The target is an AraC/XylS-type helix-turn-helix domain protein from an unclassified Chitinophaga. Its binding site combines helical surface with neighboring loops.

Target sequence: MKKNNNKNSSITLNTSLQAWKKIEEIKELIDEQHKHNNYHLTIRELSLKFFMSKSLITKTFRLRYHTSVHQYIIQQKMEYAKILLLNNREQSITKIAEKLGYSLSSNFTRDFKKHTGNLPLQFSKRAFLSNTSDY

The starting design is a 76-residue minibinder: MTREELYRYMVNPPDEVMERLLAYIKSAGDLEEILRELKELKAEMKRLGFSKEERMVLEVLIDMVKEAIKERRRAQ

The binder's second and fourth helices face the target's loop around S16 and L17, along with W20 and the stretch from S53 to R64. All structures here are computer models, and every binding outcome is predicted from them rather than measured.

The first round tries E71D on the starting design, our current lead. Binder E71, on helix 4, hydrogen-bonds to target S16. The replacement is predicted to weaken binding, and no reliable pose emerges. Aspartate keeps the charge but is a carbon shorter, so it may fall short of the serine.

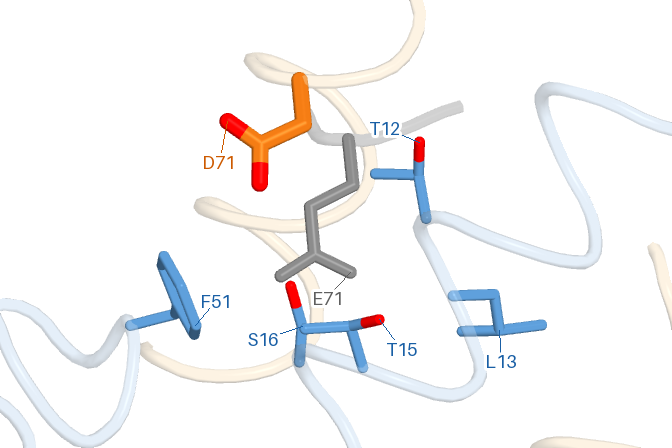
E71D near target T15 and S16, with the old side chain gray, the new one orange and target residues blue. Only one of the repeated predictions is pictured each time, with dashes for its possible hydrogen bonds; the text follows the consensus of the predictions, so the two can differ.

E71F puts an aromatic ring in place of the same S16-bonding glutamate. Predicted binding weakens, again with an uncertain pose. Phenylalanine's side chain cannot accept that hydrogen bond, so both results suggest a need for polarity and reach together.

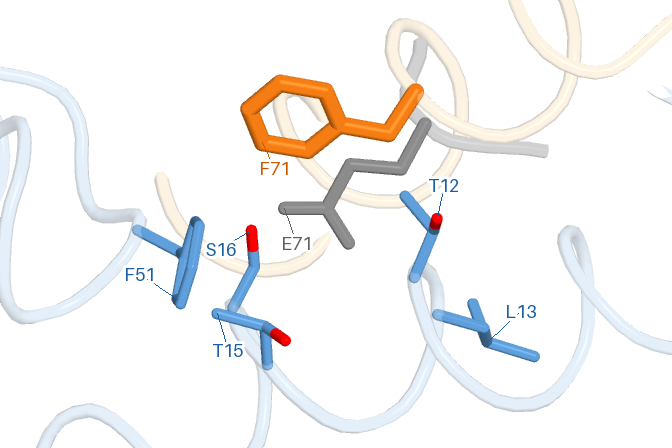
E71F laid onto the earlier pose, near target T15, S16 and F51.

Next, D15R accompanies E71A. Binder D15, on helix 2, hydrogen-bonds to target W20 and forms a salt bridge with R64, while E71 holds S16. The pair is predicted to weaken binding greatly and gives no dependable pose. Arginine could repel R64, and alanine removes the group that bonds to S16; either may be responsible.

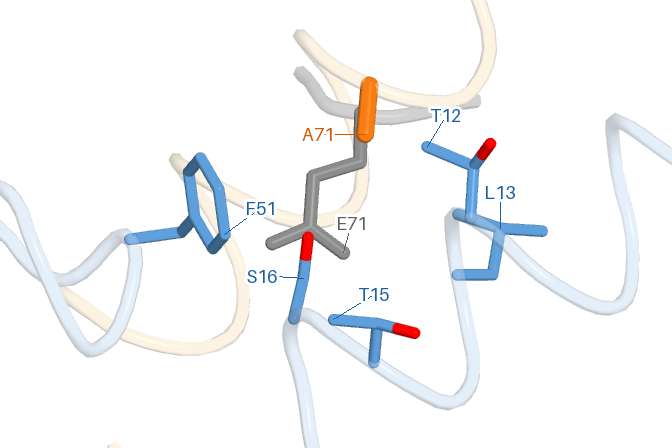
E71A beside target T15 and S16.

D15E lengthens the partner of target W20 and R64, while I25F enlarges a helix 2 residue resting on target L17. Binding is predicted to weaken, and the placement is uncertain. Both keep their general chemistry, so added size is a possible cause.

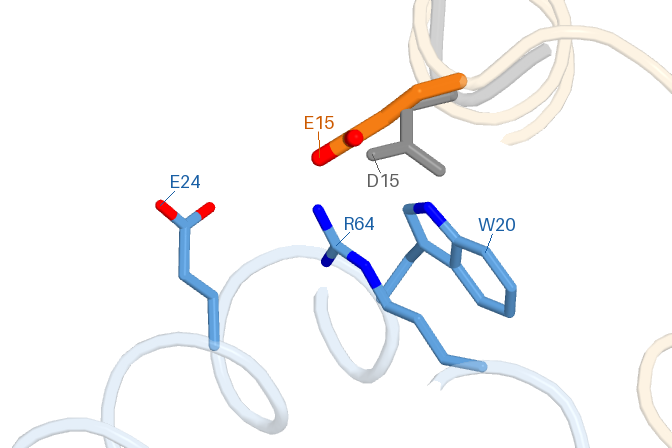
D15E overlaid on the earlier pose, with target W20, E24 and R64.

The next round combines E19K, E67D and Q76W. Binder E19 lies against target K21, E67 hydrogen-bonds to target S53, and the terminal Q76 has no lasting contact. Predicted binding falls sharply, with no trustworthy pose. Repulsion from K21 or lost reach toward S53 could contribute, but the replacements cannot be separated.

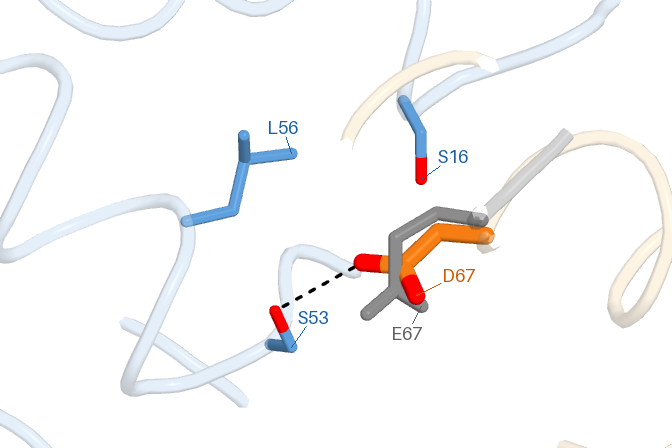
E67D among target S16, S53 and L56.

L48K changes a helix 3 residue that has no consistent contact with the target. It is predicted to strengthen binding and joins the current lead. The lysine makes no steady contact either, and binder K26 loses its touch on target N14, so the contacts do not explain the gain.

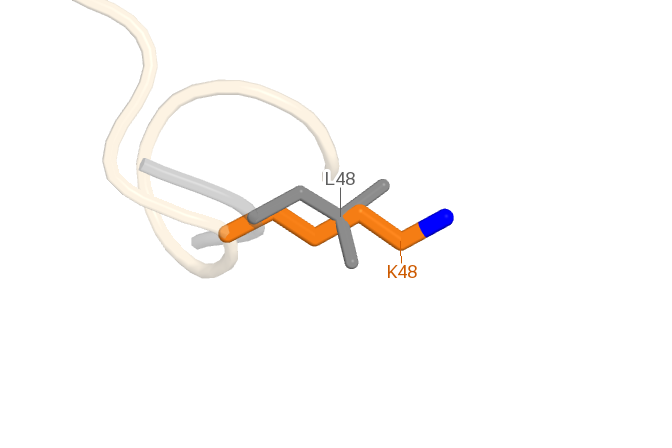
L48K, with the old binder laid onto the new pose and no target residue near enough to draw.

L22I, K26Q and E33Q follow. On helix 2 of the current lead, L22 only grazes target L17 and W20, and K26 rests on L17; E33, on helix 3, has no regular contact. Predicted binding strengthens, and all three are kept. I22 now packs against L17, Q26 stays on it, and binder D63 gains a hydrogen bond to target S55. Branched isoleucine may fit the leucine better, though no replacement is tested alone.

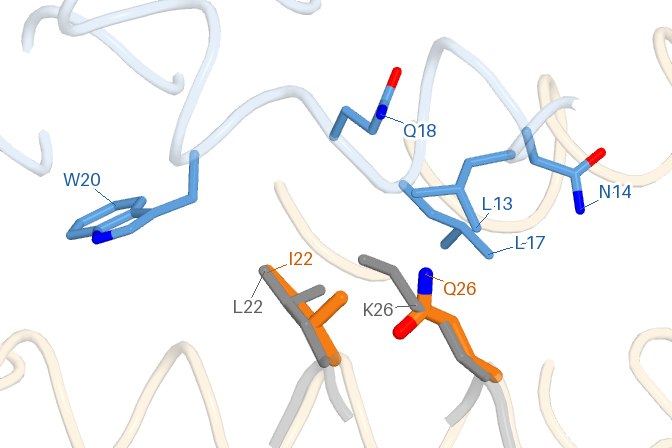
L22I and K26Q with target N14, L17 and W20.

V11Q alters a helix 1 residue that brushes target L63 and H66. Predicted binding is essentially unchanged, so valine stays. Glutamine touches the same residues just as lightly, suggesting that this edge position contributes little.

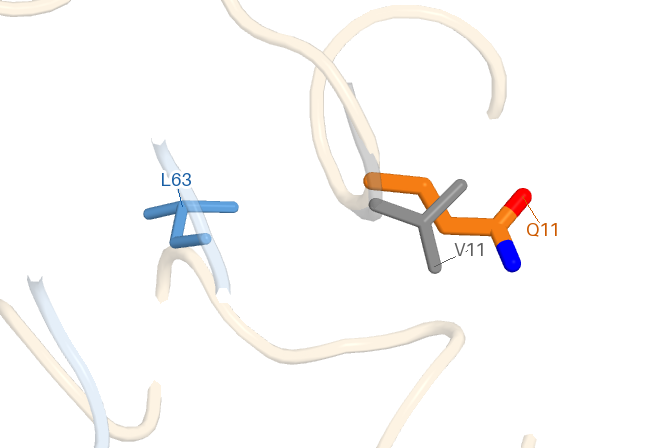
V11Q next to target L63.

V57A and A68T both lie on helix 4. Binder V57 packs against target L63, while A68 touches target N14 and L17 and bonds to S16 through its backbone. Together they are predicted to strengthen binding, and both enter the current lead. A57 still meets L63, T68 packs on L17 and hydrogen-bonds to its backbone, and binder E67 gains a bond to S16. Some contacts go, including binder D15's bond to W20, but so does a close approach of like charges between binder K52 and target K59. Threonine plausibly suits a loop offering both a nonpolar side chain and exposed backbone, although V57A may share the credit.

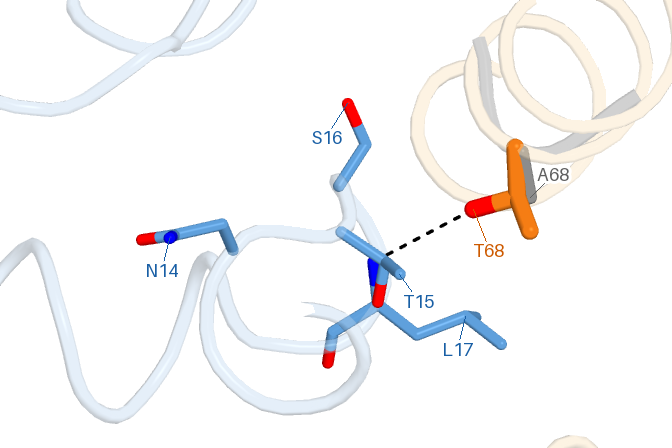
A68T against target N14, T15, S16 and L17.

D63E is paired with E71S. Binder D63 forms a salt bridge with target K59, and E71 now lies on T15 and bonds to both the side chain and backbone of S16. The prediction is weaker binding. E63 keeps the bridge and adds contacts with target S55 and L56, but S71 loses hold of the loop. Serine's short reach is the likelier cause, consistent with the earlier rounds at this position.

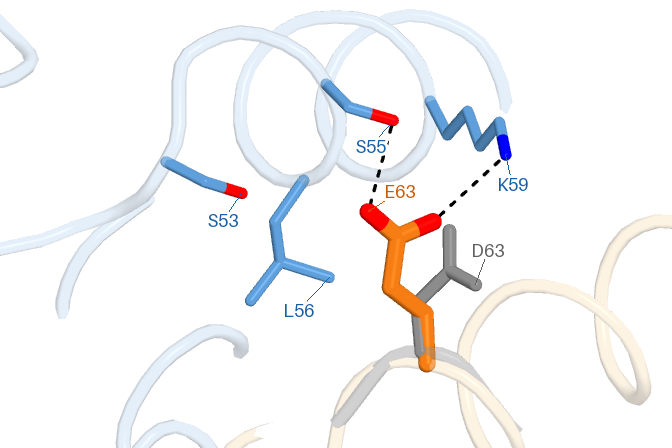
D63E with target S53, S55, L56 and K59.

Then come M64F and E67D. Binder M64 nestles among target S16, L17, A19 and L56, while E67 bonds to S16 and S53 and touches L56. They are predicted to weaken binding severely. F64 finds no stable contact, D67 barely reaches L56, and binder I25 and Q26 leave L17, despite some new contacts with W20 and S55. A rigid ring may fit poorly where methionine can bend, and aspartate may be too short for the serines.

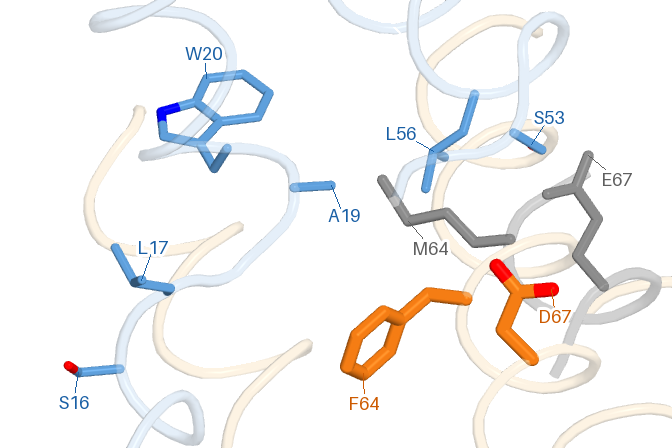
M64F and E67D amid target S16, L17, A19, S53 and L56.

P14T changes a binder loop residue with no steady contact, and E59D shortens a helix 4 residue that forms a salt bridge with target K59. Predicted binding stays about level, and neither is adopted. Neither new residue holds the target, and binder M56 shifts from K59 to R62. This bridge seems dispensable, perhaps because binder D63 also pairs with K59.

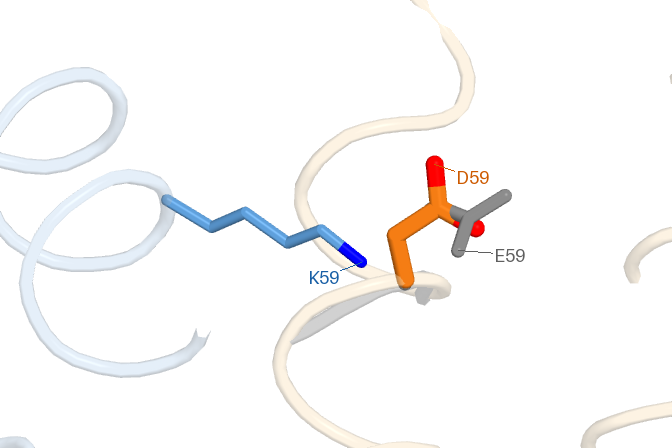
E59D beside target K59.

E19M replaces a residue now skimming target W20, and M64Y replaces the methionine among target S16, L17, A19 and L56. Predicted binding is much weaker, and the pose is unreliable. As with phenylalanine, a ring at binder position 64 may fit badly, though neither aromatic is tested alone.

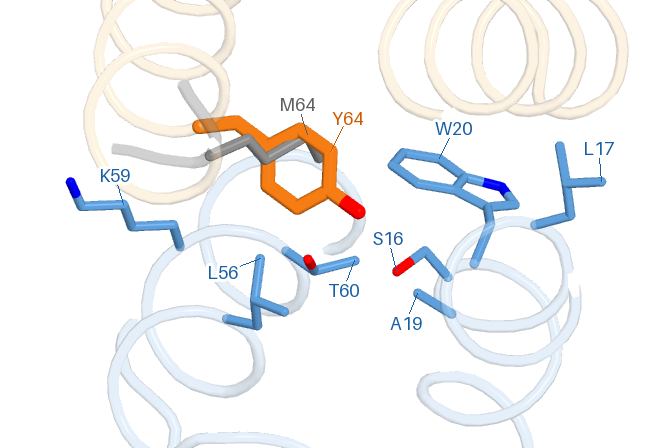
M64Y surrounded by target S16, L17, A19, W20 and L56.

E67D and E71S together shorten the two binder glutamates that bond to target S16, with E67 also reaching S53. This is predicted to weaken binding greatly. D67 merely touches S16, S71 rests on target L13, and binder M64 slips off S16 and L56. The lost hydrogen bonds probably helped seat helix 4.

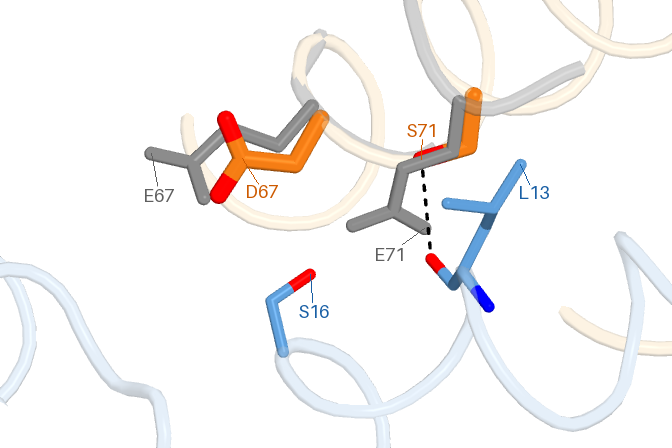
E67D and E71S near target L13 and S16, with the old binder laid onto the new pose.

N12Q alters a binder loop residue grazing target H66, and I22A trims one that now packs against L17 and W20. Predicted binding hardly moves, so the current lead stands. Q12 still grazes H66, and A22 keeps L17 but not W20. Binder T68 loses its backbone bond and M64 some packing, which new contacts, including binder D15's restored bond to W20, may offset.

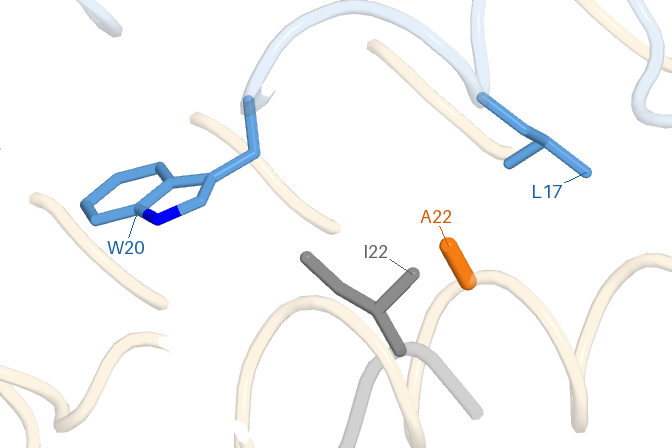
I22A facing target L17 and W20.

M18Q changes the helix 2 methionine lying on target W20, and T68V changes the threonine bonded to the backbone of target L17. The pair is predicted to weaken binding markedly, leaving no credible pose. Glutamine brings polarity to an aromatic surface, and valine lacks threonine's hydroxyl. Since the previous round tolerates losing that bond, M18Q may matter more, but this is unresolved.

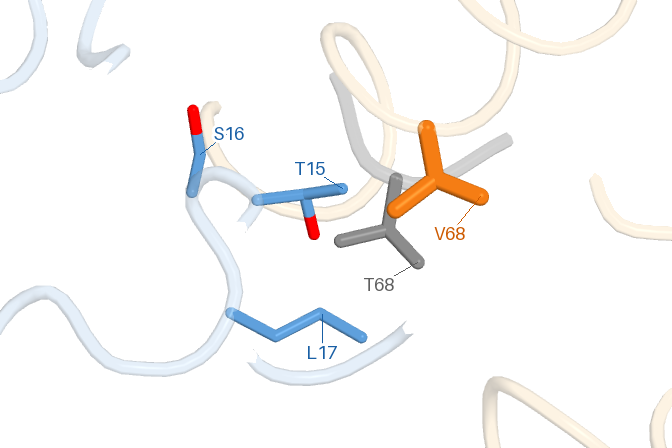
T68V alongside target T15, S16 and L17.

The best design carries L22I, K26Q, E33Q, L48K, V57A and A68T. It has a confidently modeled interface and is predicted to bind far more strongly than the start.

Its sequence is: MTREELYRYMVNPPDEVMERLIAYIQSAGDLEQILRELKELKAEMKRKGFSKEERMALEVLIDMVKETIKERRRAQ

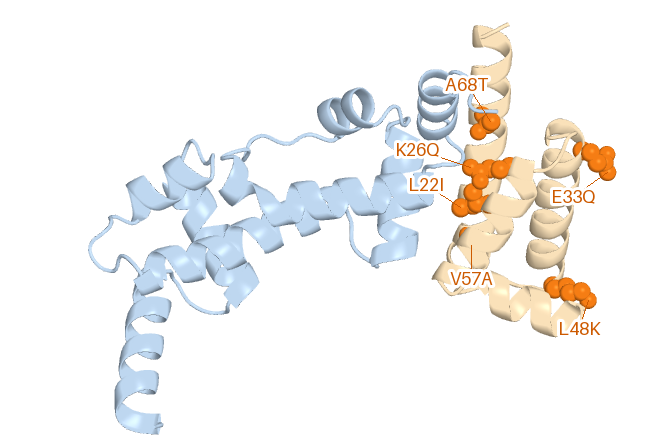
The final complex, with the target pale blue, the binder pale orange and changed side chains as orange spheres.

For this target, the predictions favor long acidic side chains at binder positions 67 and 71 to reach target S16 and S53, with the clearest evidence for E71. They favor flexible methionines at binder 64, between target L17 and L56, and at binder 18, against W20. Binder I22, I25, Q26 and T68 cover target L17, with threonine also bonding to its backbone, while binder M56, A57 and V60 cover target L63. Acidic binder D15 and D63 complement target R64 and K59. Binder positions 11, 12, 14, 22 and 59 appear more forgiving. The predictions argue against shortening either serine-binding glutamate or placing a ring at 71 and, on evidence from combined replacements only, against aromatics at 64, a polar residue at 18 and positive charges at 15 or 19.